# Nanobody substitutions against a DUF4406 domain-containing protein

Target, a DUF4406 domain-containing protein from Methanobrevibacter sp.: MSKLKIMLSRPMKGKTKTEIDKDTNEMANLIFDYYGEATYDIMSSIVEDHTEKSELECFSESIFFMSQADMLAMGHGWENSRGCKLEHEIAKAYNVPIIYLDDIKKELCE

Starting nanobody, numbered sequentially like the target: QVQLVESGGGLVQVGGSLRLSCVVSGSVSNILIAGWYRQAPGKRREMVADILSDGSTVYAGSVKGRFTISRDNAKKTSYLQMNNVKPEDTGVYYCRLLDSYEYWGQGTQVTVSS

Co-folded model of the target and the binder:
């Protein structure tokens, strides 16, 4: 069965690799709880401590992942992140479906 | 292509111990998050433990203090040490790797008997 490829968009600026990994794991677990293990395949940009890549290089990798994705998932705090807002605008412009994990988390708690 | 292979499952007595292993084969650029999930008959698959890239760990409340997740990056292997097992620990245990993509193993059966 072909799985949905869901790209994660989450704030990274000013965060350590550990903090980003924790956010990524929380997003993946929310998606798992909402869609189940049989319907999706999660994609995310890799972040290494002490990376040599510029902010634009990291963003270009995100666009590459988005080009392969079926949908974009917006993580908590995305509205205050330059990178997340740009990814959101690109997804809108190219008709990539968008889900908002804060909304999904609220639905799962109800 | 990436494959995750679990091993170490089987029959264990209540109060006993069991160690599960998950070997990653294939090309991965980094090891971000390794984890273990389980599924009891008639229940949804649930998170048991995760280990992050810096070695920090997260556990489900039901296993905290009894189970320990660890990782050997050189061997591309994660481990779940299950101590003081209970009947409710019975189920199929799946390893998960979250890298650029999410990967799952085929599962290994753990059965806790009295």
């Amino acid at each position: 069965m072909s799985k949905l490829k869901i790209m994660l968009s989450r704030p990274m600026k000013g965060k350590t690799k550990t903090e980003i990994d924790k956010d990524t794991n929380e997003m993946a677990n929310l998606i798992f709880d909402y869609y189940g293990e049989a319907t999706y395949d999660i994609m995310s940009s890799i972040v290494e401590d002490h990376t040599e890549k510029s902010e634009l290089e990291c963003f270009s990798e995100s666009i590459f992942f988005m080009s392969q994705a079926d949908m974009l998932a917006m993580g908590h705090g995305w509205e205050n992140s330059r990178g997340c807002k740009l990814e959101h605008e690109i997804a809108k412009a190219y008709n990539v479906p968008i889900i908002y994990l804060d909304d999904i988390k609220k639905e799962l708690c109800e | 292509q990436v494959q995750l292979v679990e091993s170490g499952g089987g029959l264990v007595q209540v109060g006993g111990s069991l160690r599960l292993s998950c070997v990653v084969s294939g090309s991965v650029s980094n090891i971000l998050i390794a984890g273990w999930y389980r599924q009891a008959p008639g229940k949804r698959r649930e998170m048991v433990a995760d280990i992050l890239s810096d070695g920090s760990t997260v556990y489900a409340g039901s296993v905290k203090g009894r189970f320990t997740i660890s990782r050997d990056n050189a061997k591309k292997t994660s481990y779940l040490q299950m101590n003081n097992v209970k009947p409710e620990d019975t189920g199929v245990y799946y390893c998960r790797l979250l890298d650029s993509y999410e990967y799952w193993g085929q599962g290994t059966q753990v059965t806790v008997s009295s």

All structures and binding effects here were computed, and none was tested experimentally.

## Gln32 and Arg100

The first variant had glutamine in place of Leu32 in CDR1 and arginine in place of Ser100 in CDR3. The starting nanobody could not be placed reliably, so the old contacts were unknown.

The pair was predicted to improve binding and became the baseline. Arg100 formed a backbone-to-backbone hydrogen bond with target Ser44 and packed against Ile46, while Gln32 grazed target Lys17 and Asp21. Either substitution could have settled the pose.

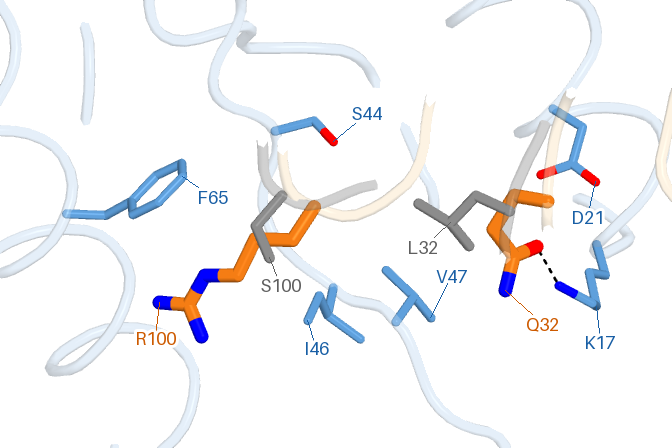
Gln32 and Arg100 with target Lys17, Asp21, Ser44 and Ile46; old side chains are gray, new ones orange and target residues blue. The close-ups each come from a single predicted structure, whose polar contacts are dashed; some don't hold up in repeat predictions, and the text doesn't count them.

## Pro98

Proline went in place of Leu98, a CDR3 residue that rested on target Thr24 and Ile42.

Predicted affinity fell sharply, and no dependable pose remained. Proline shortens the side chain and constrains the backbone, which may have distorted the loop.

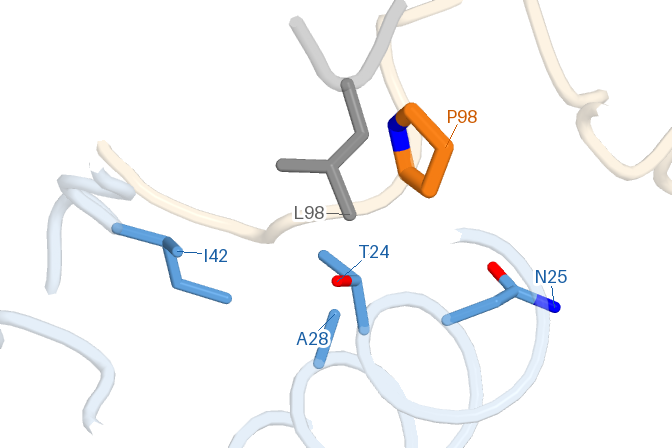
Pro98, overlaid on the earlier pose, with target Thr24 and Ile42.

## Gln52 and Phe100

This variant carried glutamine in place of Leu52 and phenylalanine in place of Arg100. Leu52, in CDR2, had packed against target Lys22 and Asn25, and Arg100 had met target Ser44 and Ile46.

It ranked worse, and its placement was uncertain. Added polarity at one site or a rigid, uncharged ring at the other could have been responsible.

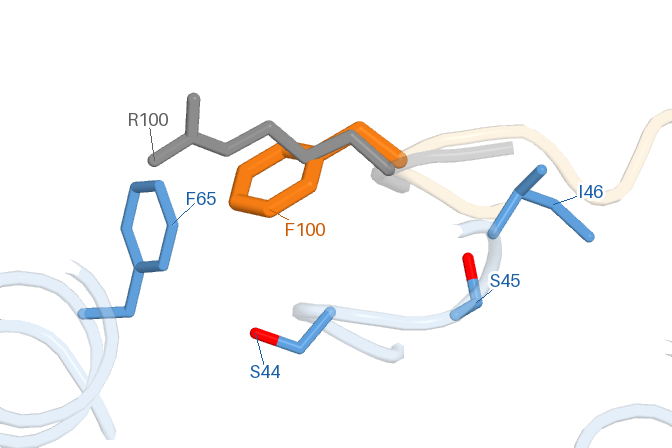
Phe100 with target Ser44, Ile46 and Phe65.

## His33 and Glu53

Histidine in place of Ile33 came with glutamate in place of Ser53. In CDR1, Ile33 had lain against target Asp21 and Asn25; in CDR2, Ser53 had hydrogen-bonded to that same aspartate.

The variant underperformed in silico and lacked a reliable pose. Glutamate may have been repelled by Asp21, although the histidine could also have contributed.

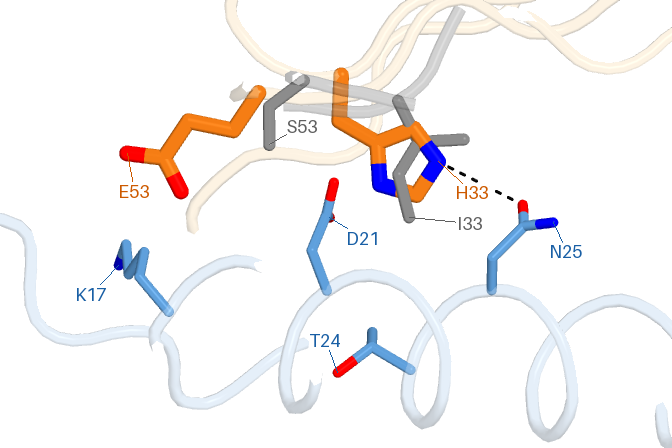
His33 and Glu53 with target Lys17, Asp21 and Asn25.

## Trp33

Next came tryptophan in place of Ile33, the residue touching Asp21 and Asn25 on a target helix.

Predicted affinity rose greatly, and this became the baseline. Trp33 packed against target Asn25 and Ala28. Elsewhere, binder Gln32 gained hydrogen bonds to target Thr24 and Ser44, and binder Glu102 met target Asp41. The broad indole ring probably covered the helix better and helped seat the surrounding loops.

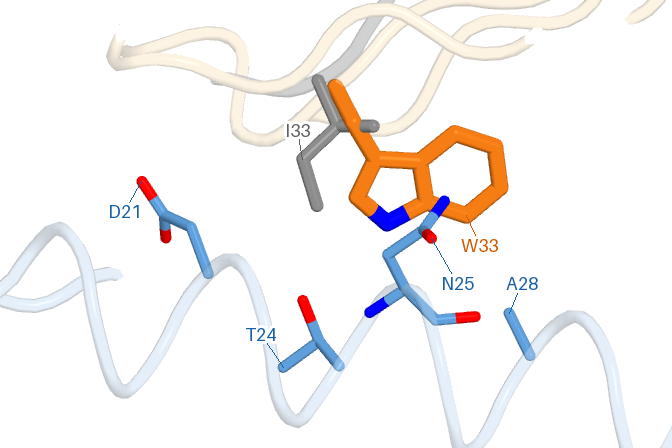
Trp33 with target Thr24, Asn25 and Ala28.

## Arg52

Arginine was tried in place of Leu52, which leaned on target Lys22 and Asn25.

The variant was expected to be a much weaker binder and could not be positioned with confidence. A long, positively charged side chain beside Lys22 plausibly brought both crowding and repulsion.

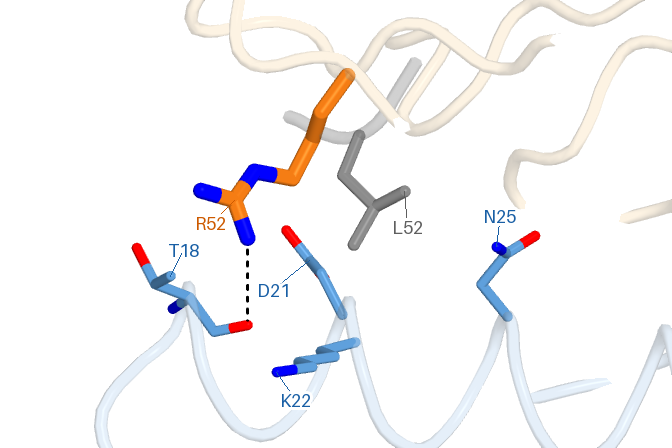
Arg52 with target Asp21, Lys22 and Asn25.

## Leu100

This variant had leucine in place of Arg100. In the current baseline, the arginine bonded through its backbone to target Ser44, packed against Ile46 and Phe65, and formed a salt bridge with Glu48.

The substitution was predicted to impair binding. Only the backbone bond survived. Leucine lacks the charge to pair with Glu48 and was apparently too short to keep even the hydrophobic contacts.

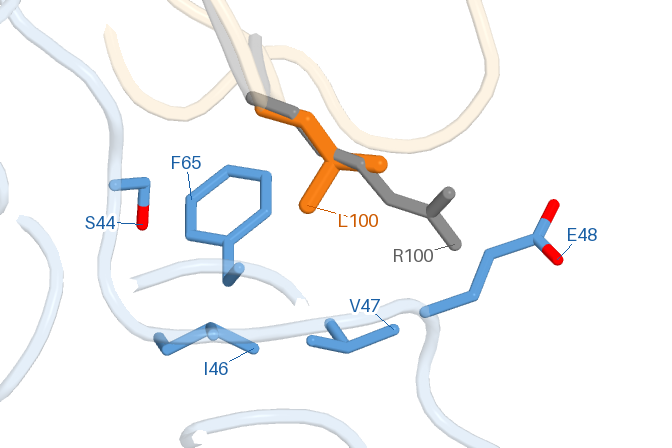
Leu100 with target Ser44, Ile46, Glu48 and Phe65.

## Met34 and Arg52

Methionine in place of Ala34 accompanied arginine in place of Leu52. Ala34, in CDR1, had no consistent contact with the target, whereas Leu52 touched its Lys22 and Asn25.

The combination ranked far worse, with no trustworthy pose. Arg52 had done similar damage alone, so this showed only that methionine did not rescue it.

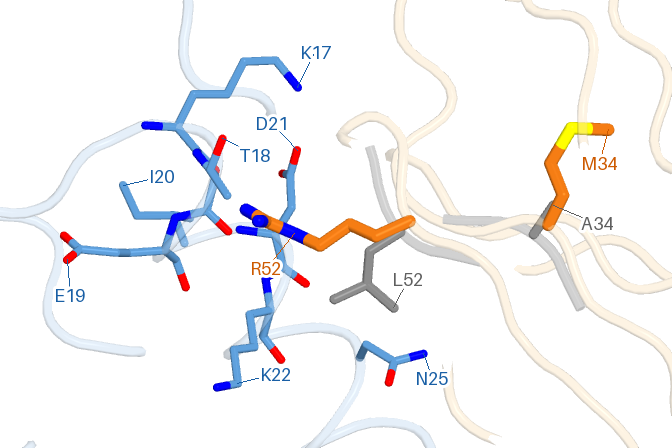
Met34 and Arg52, overlaid on the earlier pose, with target Asp21, Lys22 and Asn25.

## Asp102

Aspartate went in place of Glu102 in CDR3. The glutamate had packed against target Asp41 and Ile42 and hydrogen-bonded to the Ile42 backbone, partly through its own backbone. Its negative charge lay close to that of Asp41.

Predicted affinity was essentially unchanged, and the baseline kept glutamate. Aspartate preserved all these contacts, including the like-charge pairing. Backbone bonding along this target strand probably mattered more than side-chain length.

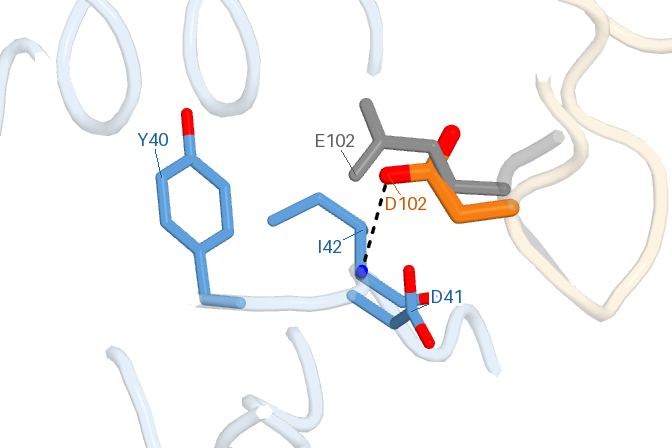
Asp102 with target Asp41 and Ile42.

## Val96

Valine was introduced in place of Arg96, a CDR3 residue that only brushed target Ala28, Asn29, Phe32, Tyr40 and Ile42.

The variant underperformed severely in silico, and its pose became unreliable. Such light contacts did not explain the size of the loss. Arginine may have filled space between the proteins or supported the nanobody's own loops.

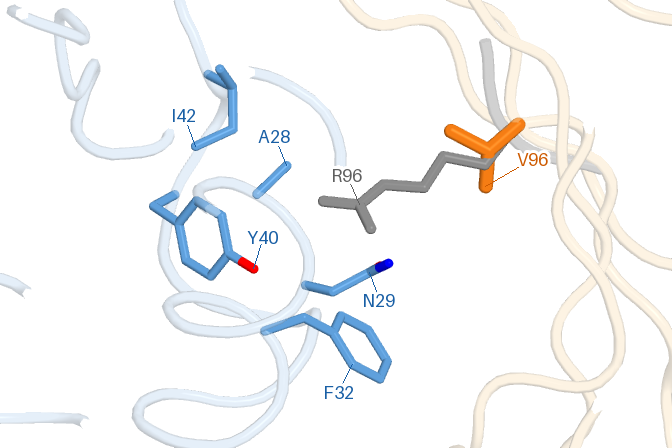
Val96, overlaid on the earlier pose, with target Asn29, Phe32 and Ile42.

## Glu29 and Asn96

Here glutamate stood in place of Ser29 and asparagine in place of Arg96. Ser29, in CDR1, had grazed target Ile46, and Arg96 had skimmed the patch around target Phe32 and Ile42.

Predicted affinity dropped steeply, and no clear pose emerged. Together with the valine result, this suggested a need for arginine's length or charge, though Glu29 may have added to the loss.

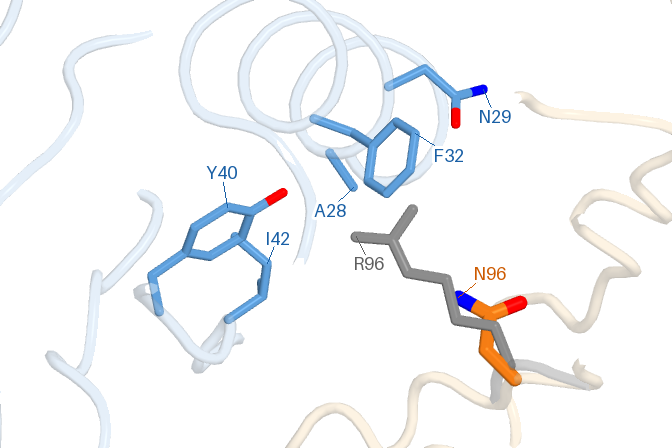
Asn96, overlaid on the earlier pose, with target Asn29, Phe32 and Ile42.

## Ile52 and His53

This variant put isoleucine in place of Leu52 and histidine in place of Ser53. The leucine had touched target Lys22 and Asn25, and the serine had hydrogen-bonded to target Asp21.

It outperformed the baseline in silico and replaced it. Ile52 kept both contacts and added Asp21, His53 packed against target Lys17, and binder Trp33 gained a hydrogen bond to target Thr24. CDR2 seemed to fit the helix more closely, but this comparison could not divide the credit.

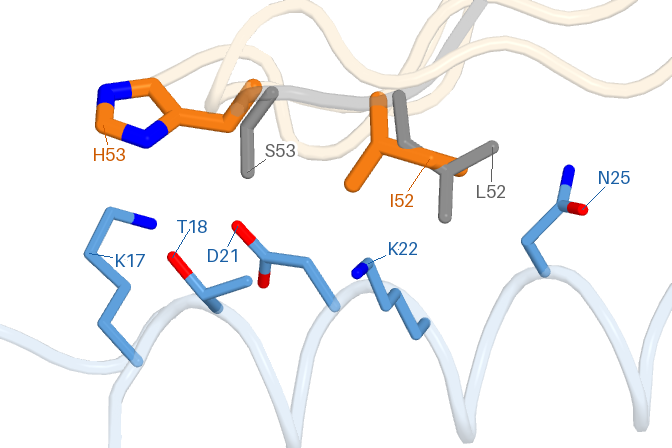
Ile52 and His53 with target Lys17, Asp21, Lys22 and Asn25.

## Ile98 and Asn100

Isoleucine in place of Leu98 was paired with asparagine in place of Arg100. Leu98 had rested on target Ile42, while Arg100 had engaged target Ser44, Ile46, Glu48 and Phe65.

A weaker binder was expected from this pair. Ile98 made no lasting contact, and binder Trp33 lost its bond to target Thr24. Asn100 kept the packing and backbone bond and added a hydrogen bond to the Ser44 backbone, but offered no salt bridge to Glu48. Any of these losses could have counted.

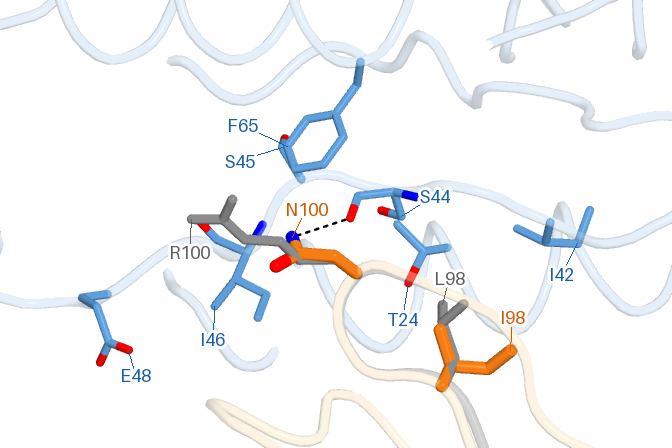
Ile98 and Asn100 with target Ile42, Ser44, Ile46 and Glu48.

## Met29 and Leu52

The substitutions were methionine in place of Ser29, which lightly touched target Ile46, and leucine in place of Ile52, which packed against target Asp21, Lys22 and Asn25.

The variant ranked worse. Met29 did pack against Ile46, and binder Asn30 gained a hydrogen bond to target Glu48, but Leu52 lost Asp21. The gains in CDR1 apparently did not offset the poorer CDR2 fit.

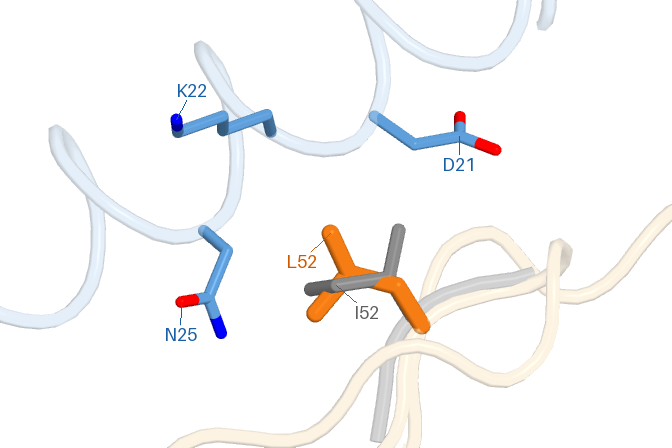
Leu52 with target Asp21, Lys22 and Asn25.

## Phe98 and Ile101

Phenylalanine in place of Leu98 came with isoleucine in place of Tyr101. Leu98 had touched target Ile42. Tyr101, also in CDR3, had packed against target Met43 and Phe65 and hydrogen-bonded to Gln68.

Together they were predicted to impair binding. Phe98 reached Ile42 and Ser44, but Ile101 kept only Met43. Binder Gln32 traded its bonds to target Thr24 and Ser45 for one to Asp21, binder His53 also met Asp21, and binder Asn30 left target Ile46. Losing tyrosine's ring and hydroxyl may have hurt, as may displacement of CDR1 by the bulkier Phe98.

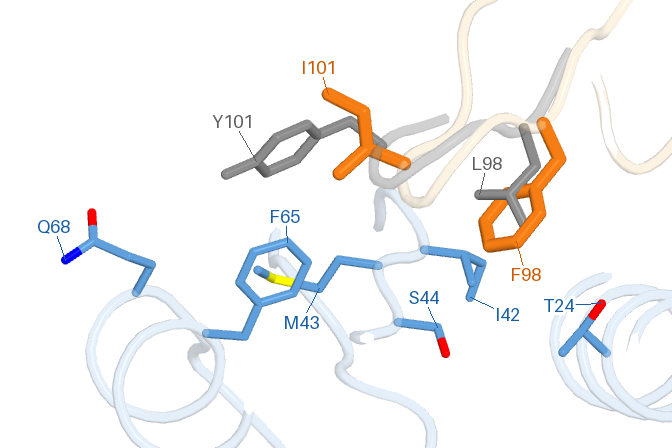
Phe98 and Ile101 with target Ile42, Met43, Phe65 and Gln68.

## Leu52

Leucine in place of Ile52 was then tried alone. The isoleucine had contacted target Asp21, Lys22 and Asn25.

Predicted affinity fell, and the Asp21 contact again disappeared. This isolated a preference for isoleucine with His53 present, probably because branching nearer the backbone suited the helix surface.

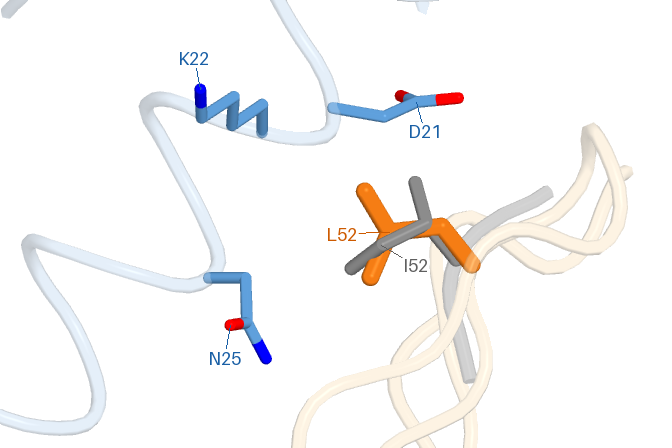
Leu52 as a single substitution, with target Asp21, Lys22 and Asn25.

## Ile50

Isoleucine went in place of Asp50, a CDR2 residue that hydrogen-bonded to target Asn25 and Asn29 and also packed against Asn25.

The variant ranked far worse and had no credible pose. Isoleucine's side chain cannot accept hydrogen bonds, so it likely left both target amides without their partner.

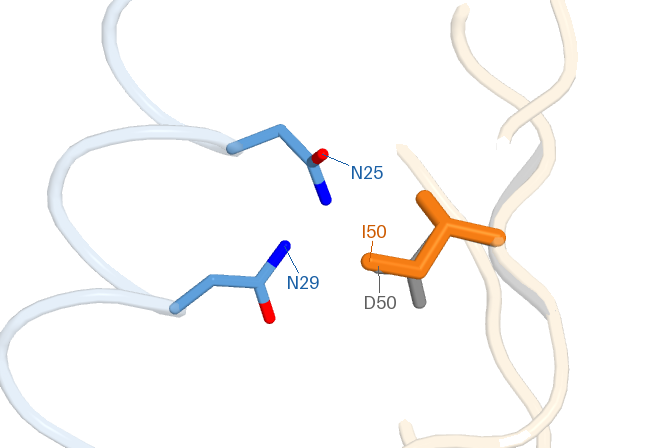
Ile50, overlaid on the earlier pose, with target Asn25 and Asn29.

## The final design and the target's preferences

The best design carried Gln32, Trp33, Ile52, His53 and Arg100. It ranked far better than the start, with a confidently modeled interface.

Final sequence: QVQLVESGGGLVQVGGSLRLSCVVSGSVSNIQWAGWYRQAPGKRREMVADIIHDGSTVYAGSVKGRFTISRDNAKKTSYLQMNNVKPEDTGVYYCRLLDRYEYWGQGTQVTVSS

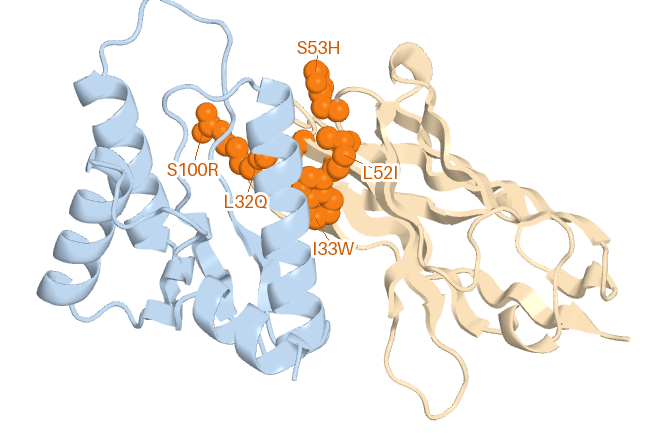
The final complex, with the target pale blue, the binder pale orange and the side chains that differ from the start as orange spheres.

Along the target helix from Lys17 to Asn29, the predictions favored a broad aromatic ring at binder position 33, where tryptophan gave the largest gain. They also favored isoleucine at 52 and a hydrogen-bond acceptor, aspartate, at 50. Gln32 and His53 made plausible contacts, but neither was tested alone.

Around target Asp41 to Glu48, the models favored backbone hydrogen bonds from binder positions 100 and 102. Arginine at 100 supplied both reach and a charge for Glu48, while either acidic residue served at 102. Leu98 on target Ile42 and Tyr101 against target Met43, Phe65 and Gln68 appeared worth keeping, though much of that evidence came from paired substitutions. Framework residues Tyr37, Arg45 and Trp104 packed against target Phe32 and were never varied.

The predictions argued most strongly against proline at binder position 98, arginine at 52, a hydrophobic replacement for Asp50, and shortening Arg96, however light its contacts looked.